Nanobody substitutions against a Streptomyces beta/gamma crystallin family protein

The target was a beta/gamma crystallin family protein from an unclassified Streptomyces, or possibly one domain of it: MAAVFVGAMAATPSASASPQASAEFFADAGYGGGSSLYVPSGSCVTLPAHWQNTISSFTASGRVNVYRTGNCVVTEPWHVQAYTGSQSYVGDAMNDRIVSVRVF

The starting binder was a 118-residue nanobody: QVQLVESGGGLVQAGGSLRLSCAASGSISSLGHIGWYRQAPGKQRDFLAVILPGGDAEYADSVKGRFTISRDNAKNTAYLQMNSLKVEDTAVYYCAASKERDPEMAYWGQGTQVTVSS

Predicted complex (target, then binder):
């Protein structure tokens, strides 16, 4: 006696979507300072007051622009700097001068 | 080390368009920011636009929507496309560039005159 099975192939689970890009900002170089500030990709973010002018490093999955001004306003070219990926030091021009960011 | 030379200035009627060029003597890819300023007689130099190494651009509010900055690394040249020109846009236009990873402008061109007539 032979049993005939109509087998359904189990669907493989779909891969989950990639996480949205983000950055994590640190007060000291080398991702230091103890705590960090998480910012997902999106519109301009003016940092909370206690984070303003403290950032020295950040991790990022994509592009990040940082600004010496609030609300990502640029009235002089040196108000903004672009980066791709993580920065163990943001450089002398932006160190401890970042007020707002945009993560892409 | 790097010399910048502007060109493309001239006389244009209000409502017209003009494209300025900024040619670099060295590789433009070794520069950081590239930007445009202008200075009318008796006034301070005004920031207009900057293009970042990744290609993002930022504009002063006075020219947003009318001016477009771009860079062409293969031609060692940056551009300012100026549309809907107004008499108020009459000025000497300067190209400037920073060193890599330093956003302060280190190199300046000599300027090109743009005159917008009514």
């Amino acid at each position: 006696m032979a049993a005939v099975f109509v087998g359904a192939m189990a669907a493989t689970p779909s891969a989950s979507a990639s996480p949205q890009a983000s950055a994590e900002f640190f007060a000291d170089a080398g991702y230091g300072g103890g705590s960090s500030l998480y910012v997902p990709s999106g519109s301009c973010v003016t940092l909370p007051a206690h984070w303003q002018n403290t950032i020295s490093s950040f991790t990022a999955s994509g592009r990040v622009n940082v600004y010496r001004t609030g609300n990502c306003v640029v009235t002089e070219p040196w108000h903004v700097q672009a980066y791709t990926g993580s920065q163990s030091y943001v450089g002398d021009a932006m160190n401890d001068r970042i007020v707002s960011v945009r993560v892409f | 080390q790097v010399q910048l030379v502007e060109s493309g200035g001239g006389l244009v009627q209000a409502g017209g368009s003009l494209r300025l060029s900024c040619a670099a003597s060295g590789s433009i890819s070794s520069l950081g920011h590239i930007g445009w300023y202008r200075q009318a007689p008796g006034k301070q130099r005004d920031f207009l636009a900057v293009i970042l190494p990744g290609g993002d651009a930022e504009y002063a509010d006075s020219v947003k929507g009318r001016f477009t900055i771009s860079r062409d690394n293969a031609k060692n040249t940056a551009y300012l496309q100026m549309n809907s020109l107004k008499v108020e846009d009459t000025a000497v236009y300067y190209c400037a560039a920073s060193k890599e990873r330093d956003p302060e402008m280190a190199y300046w061109g000599q300027g090109t005159q743009v005159t917008v007539s009514s």

The site comprised the target's helical Pro77 and Trp78, strand residues including Arg63, Asn65, Tyr67 and Val80 to Tyr83, and loop residues such as Val74, Gln87 and Ala93. Numbering runs sequentially along each chain and follows no antibody scheme. All structures and binding effects here were computed, so read them as predictions rather than measurements.

1. The histidine 33 to glutamate mutant was predicted to perform far worse against the target than the parent sequence, meaning the best design so far. In the binder's CDR1, His33 had hydrogen-bonded to the backbone of target Pro77 and Val80 and rested against Pro77 and Gln81. The mutant could not be placed reliably. A carboxylate cannot donate hydrogen bonds, which may make it a poor partner for this backbone.

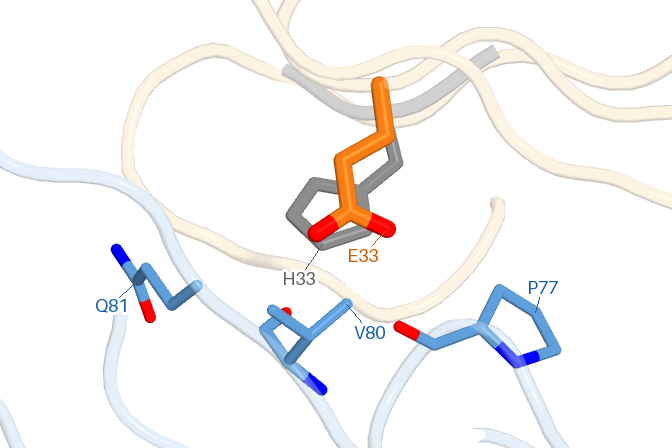
Histidine 33 to glutamate, with the old side chain gray, the new one orange, and target Pro77, Val80 and Gln81 blue. In every panel, a dashed line is a polar contact in that particular model; the description keeps to bonds found in a majority of the models.

2. The aspartate 56 to tyrosine mutant was modelled as roughly affinity-preserving, and the parent sequence stayed. In CDR2, Asp56 had formed a salt bridge with target Arg63 and a hydrogen bond to Asn65. Tyrosine lost the bridge but hydrogen-bonded to Asn65 and Tyr67 and lay against Asn65 and Ala82, which perhaps compensated. Elsewhere, binder Leu52 reached target Gln81, while binder Arg101 lost its bond to target Gln87.

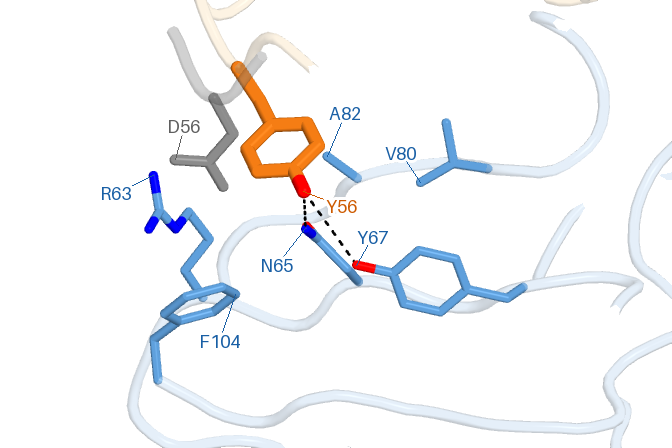
Aspartate 56 to tyrosine, with target Arg63, Asn65, Tyr67 and Ala82.

3. With valine 50 to isoleucine and aspartate 56 to leucine, predicted affinity came out behind the parent sequence. Val50, in CDR2, had touched target Pro77, and leucine could not reproduce the polar bonds of binder Asp56. No dependable binding arrangement emerged, and the two effects could not be separated.

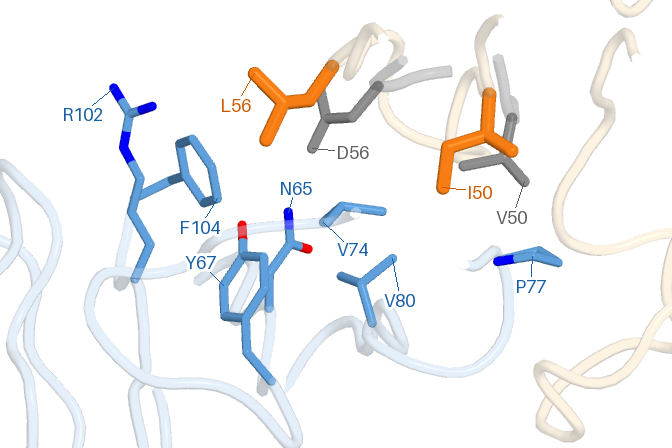
Valine 50 to isoleucine and aspartate 56 to leucine, with target Asn65, Tyr67 and Pro77.

4. Arginine 101 to glycine made little predicted difference to complex formation and was not kept. In CDR3, Arg101 had leaned on target Tyr83 and hydrogen-bonded to Gln87, whereas glycine only grazed Gln81. Those arginine contacts apparently contributed little net binding.

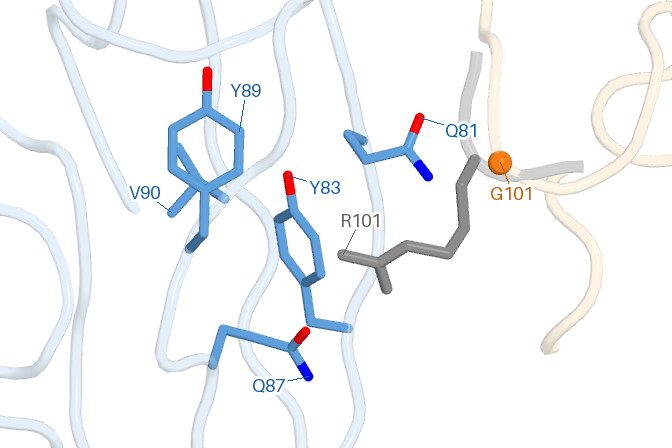
Arginine 101 to glycine, with target Gln81, Tyr83 and Gln87.

5. The computed binding outcome for glutamate 58 to arginine, relative to the parent sequence, was a large loss. Glu58, in CDR2, had hydrogen-bonded to target Tyr67 and touched Val74. The mutant's placement was uncertain, but a long, positive side chain may suit this partly hydrophobic patch poorly.

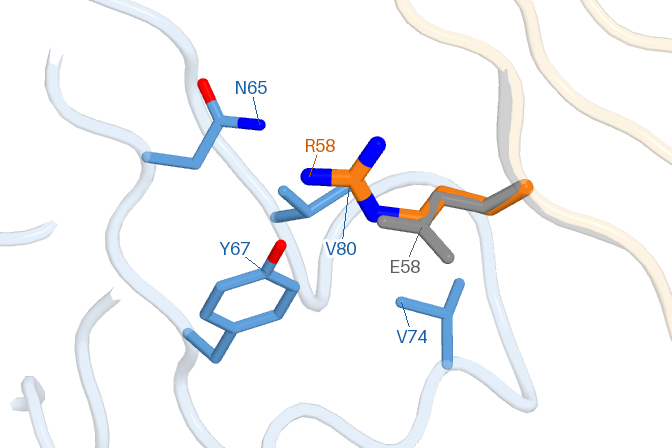
Glutamate 58 to arginine, laid onto the earlier design's pose, with target Tyr67, Val74 and Val80.

6. The leucine 52 to tyrosine mutant performed far worse than the parent sequence in the predictions. Leu52, in CDR2, had made hydrophobic contact with target Val80 and Ala82. The mutant gave no trustworthy complex, possibly because a rigid ring needed more room than this strand allowed.

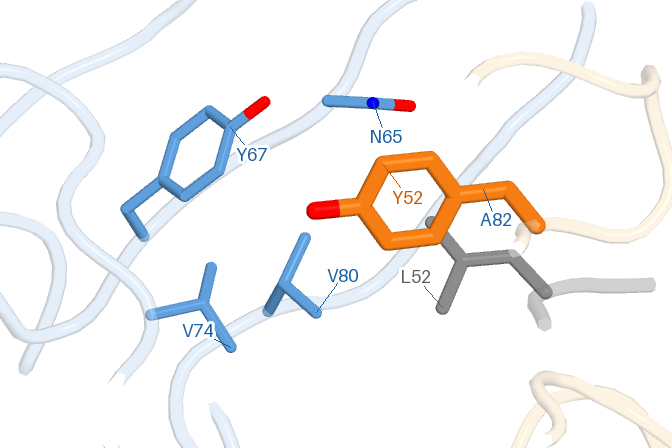
Leucine 52 to tyrosine, with target Val80 and Ala82.

7. The mutant combining leucine 52 to phenylalanine with aspartate 102 to glycine was modelled as strongly affinity-lowering. It replaced the leucine beside target Val80 and Ala82 and a CDR3 aspartate that had only brushed target Gln81, and its position was unresolved. Crowding by a ring would fit both aromatic results at position 52, although glycine could also have loosened CDR3.

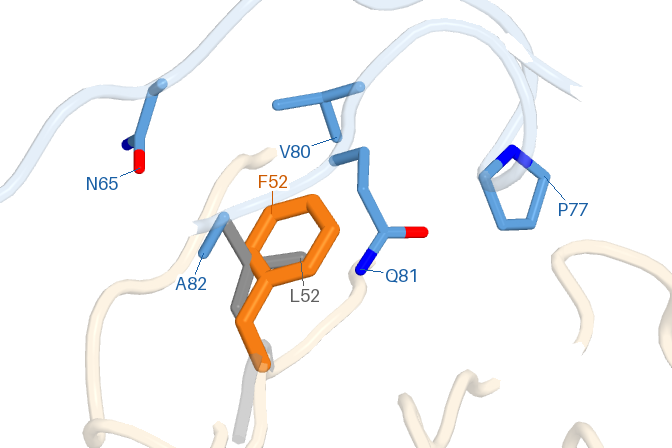
Leucine 52 to phenylalanine, laid onto the earlier design's pose, with target Val80, Gln81 and Ala82.

8. The predicted affinity of the histidine 33 to threonine mutant fell behind that of the parent sequence. Its contacts could not be assigned with confidence. Threonine can donate a hydrogen bond, but may have been too short to reach the backbone of target Pro77 and Val80 as histidine had.

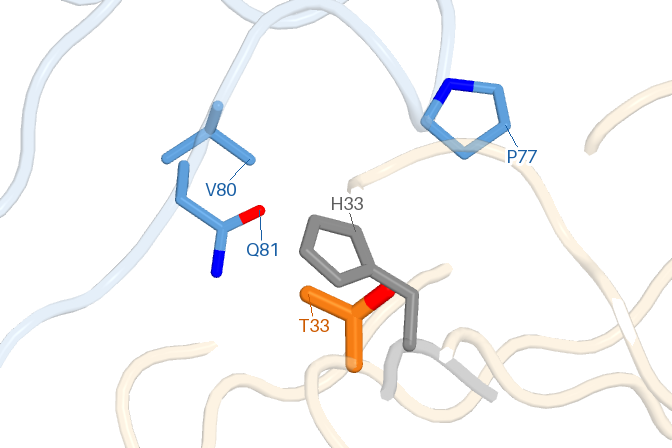
Histidine 33 to threonine, with target Pro77, Val80 and Gln81.

9. Aspartate 102 to glutamate had almost no consequence for modelled complex formation, and the parent sequence was retained. Both acids only skimmed target Gln81, so the extra length seemingly found no use. Binder His33 picked up contact with target Val80, without evident benefit.

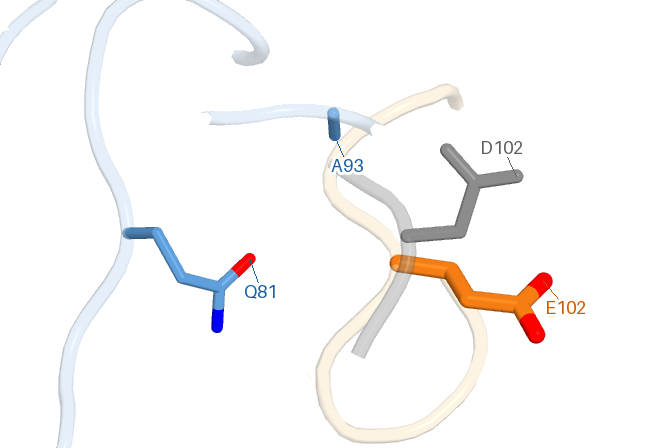
Aspartate 102 to glutamate, with target Gln81 and Ala93.

10. For methionine 105 to asparagine, the predicted outcome against the parent sequence was a large loss. Met105, in CDR3, had gathered around target Pro77 together with binder Tyr37, Phe47 and Val50. No reliable complex was found, and a shorter, polar side chain plausibly left a gap in this hydrophobic enclosure.

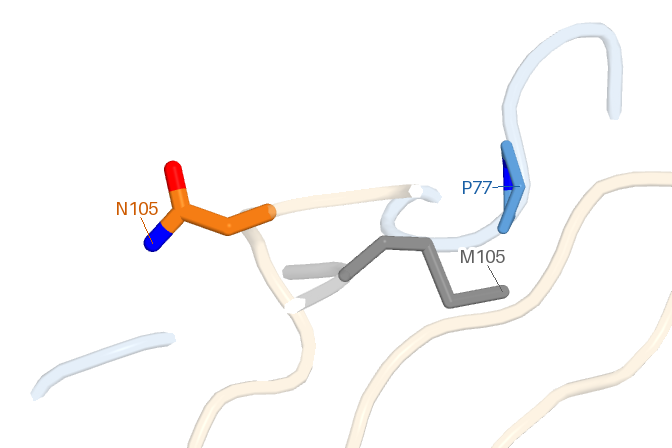
Methionine 105 to asparagine, with target Pro77.

11. The proline 103 to histidine mutant was expected to bind the target far worse than the parent sequence. Pro103 had sat against target Trp78 and Ala93, while the mutant had no convincing placement. Proline probably supplied both a compact nonpolar surface and a constraint on the shape of CDR3.

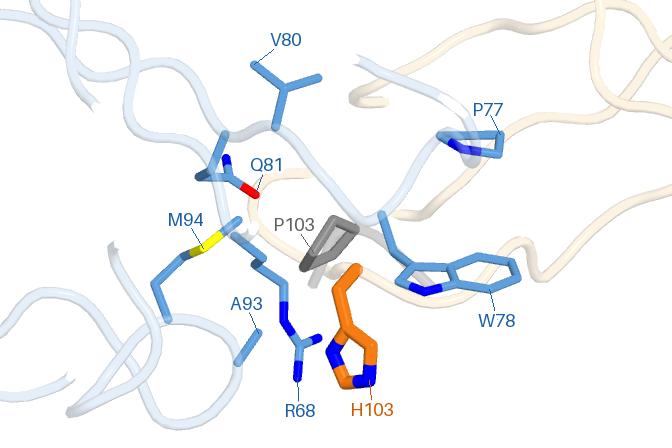
Proline 103 to histidine, with target Trp78, Gln81 and Ala93.

12. The histidine 33 to leucine mutant was computed to be strongly affinity-lowering. Its binding geometry was uncertain. Leucine offered bulk but could not replace the hydrogen bonds to the backbone of target Pro77 and Val80, suggesting that packing alone was insufficient here.

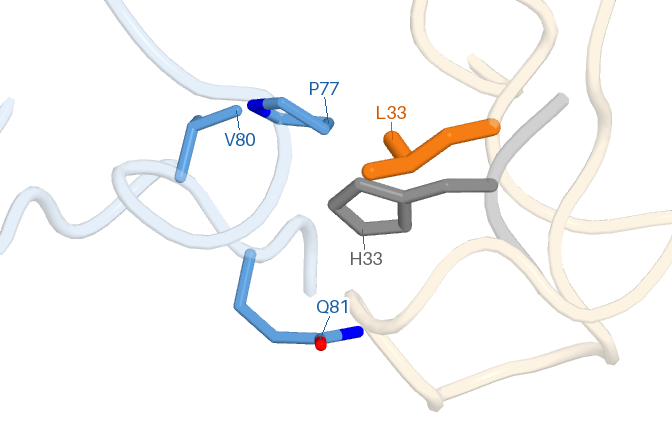
Histidine 33 to leucine, with target Pro77, Val80 and Gln81.

13. The predicted affinity of the glutamate 58 to tyrosine mutant came out far ahead, and it became the parent sequence. Tyrosine preserved the hydrogen bond to target Tyr67 and the contact with Val74, and added packing against Tyr67 and Val80. Binder Phe47 lost contact with target Val74 and Glu76. A neutral ring with a polar tip seemed to suit this patch better than either glutamate or arginine.

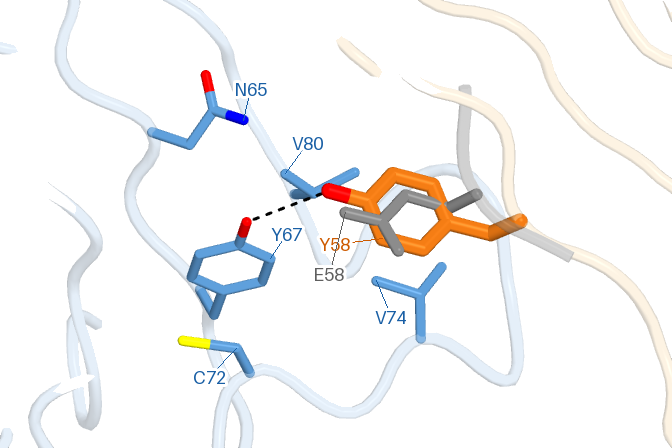
Glutamate 58 to tyrosine, with target Tyr67, Val74 and Val80.

14. Valine 50 to leucine with aspartate 56 to isoleucine brought a large predicted loss in complex formation. Leu50 still met target Pro77, but Ile56 traded the bonds to target Arg63 and Asn65 for contact with target Phe104. Losing those polar bonds was a plausible cause, though neither substitution was tested alone.

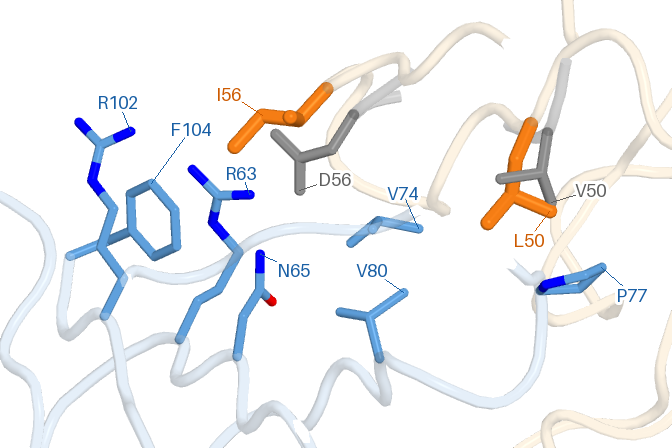
Valine 50 to leucine and aspartate 56 to isoleucine, with target Arg63, Asn65, Pro77 and Phe104.

15. For histidine 33 to asparagine with glutamate 104 to arginine, the computed outcome was a gain over the parent sequence, and both were carried forward. Asn33 kept the hydrogen bond to the backbone of target Val80, but lost the packing there and the bond to Pro77. Arg104 scarcely reached target Trp78, where glutamate had rested, and the backbone of binder Asp102 gained a hydrogen bond to target Gln81. Asparagine may place a donor where glutamate, threonine and leucine could not, but neither substitution could be credited individually.

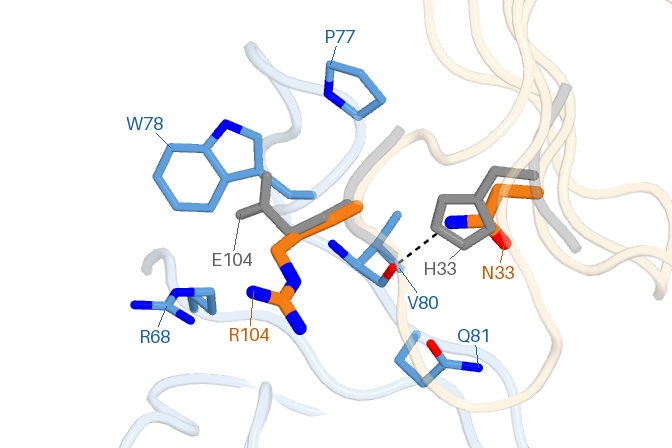
Histidine 33 to asparagine and glutamate 104 to arginine, with target Pro77, Trp78, Val80 and Gln81.

16. The glycine 54 to alanine mutant was predicted to perform better than the parent sequence and replaced it. Glycine in this CDR2 position had hardly met target Arg63, whereas alanine packed against it. The methyl group may have filled a small gap near the salt bridge from binder Asp56.

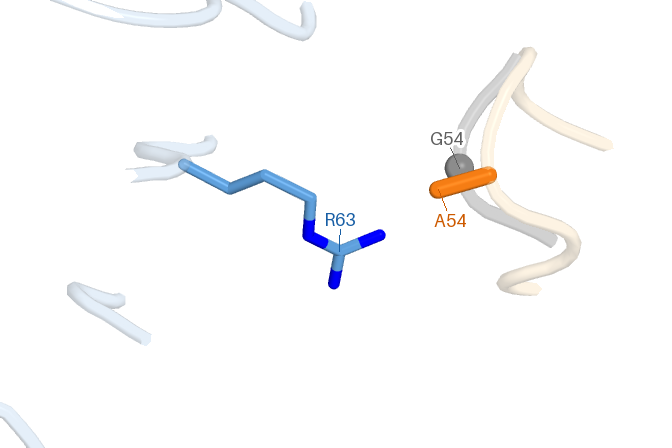
Glycine 54 to alanine, with target Arg63.

17. The aspartate 56 to valine mutant was modelled as sharply affinity-lowering. Valine lost the salt bridge to target Arg63 and the hydrogen bond to Asn65, making only glancing contact with target Asn65 and Phe104. Since tyrosine had been tolerated in an earlier background, this position appeared to need polar bonding more than charge itself.

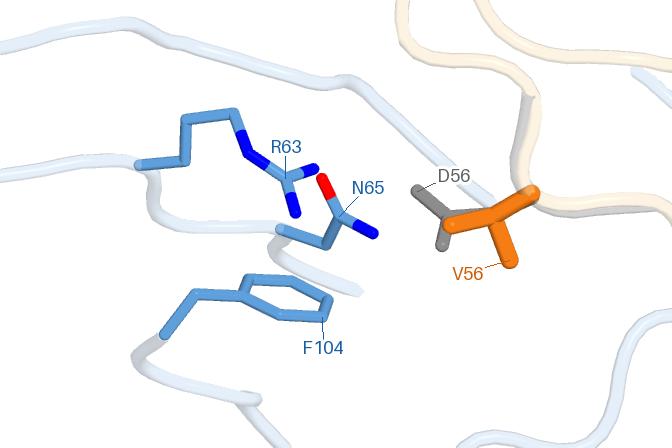
Aspartate 56 to valine, with target Arg63, Asn65 and Phe104.

18. With arginine 101 to proline and proline 103 to tryptophan, predicted affinity came out far behind the parent sequence. The arginine's hydrogen bonds to target Gln87 and the Tyr89 backbone disappeared. Trp103 still lay against target Trp78 and Ala93 but no longer against Gln81, which both new residues bonded through their backbones. Binder Tyr58 regained contact with target Val80, but binder Asn33 and Asp102 lost their hydrogen bonds and Val50 left target Pro77. A reshaped CDR3 may have shifted the wider interface, through either substitution or both.

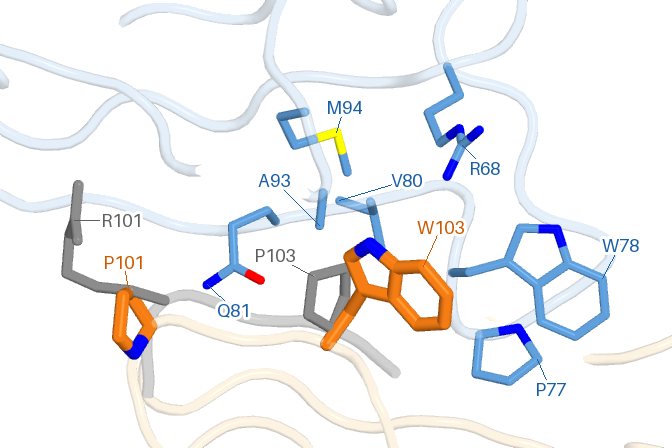
Arginine 101 to proline and proline 103 to tryptophan, with target Trp78, Gln81 and Ala93.

The best design was mutant 16, carrying histidine 33 to asparagine, glycine 54 to alanine, glutamate 58 to tyrosine and glutamate 104 to arginine. It had a confidently modelled interface and was predicted to bind far better than the starting nanobody.

Its sequence was: QVQLVESGGGLVQAGGSLRLSCAASGSISSLGNIGWYRQAPGKQRDFLAVILPAGDAYYADSVKGRFTISRDNAKNTAYLQMNSLKVEDTAVYYCAASKERDPRMAYWGQGTQVTVSS

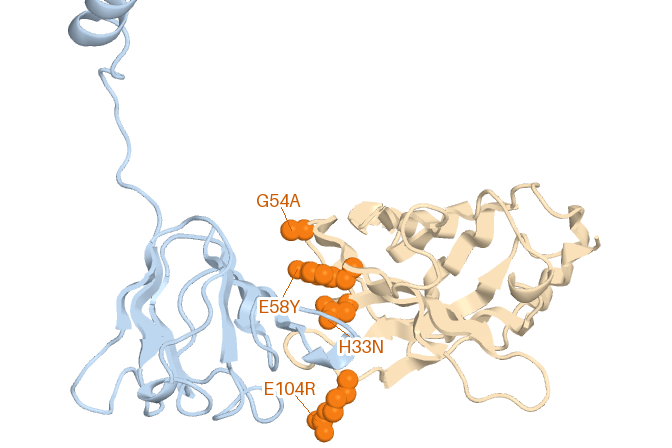
The whole final complex, with the target pale blue, the binder pale orange and side chains that differ from the start as orange spheres.

The predictions favored a binder that enclosed target Pro77 with Tyr37, Phe47, Val50 and Met105, set Leu52 against target Val80 and Ala82, and kept Pro103 beside target Trp78. Around that core, they favored tyrosine at binder position 58, alanine at 54, a hydrogen-bonding residue such as aspartate at 56, and a donor able to reach the target backbone at 33, either asparagine or histidine. Positions 101 and 102 each tolerated a single substitution, while Arg104 was supported only alongside Asn33. The predictions argued against aliphatic residues at 56, aromatic rings at 52, arginine at 58, bulky replacements at 103, asparagine at 105, and glutamate, threonine or leucine at 33.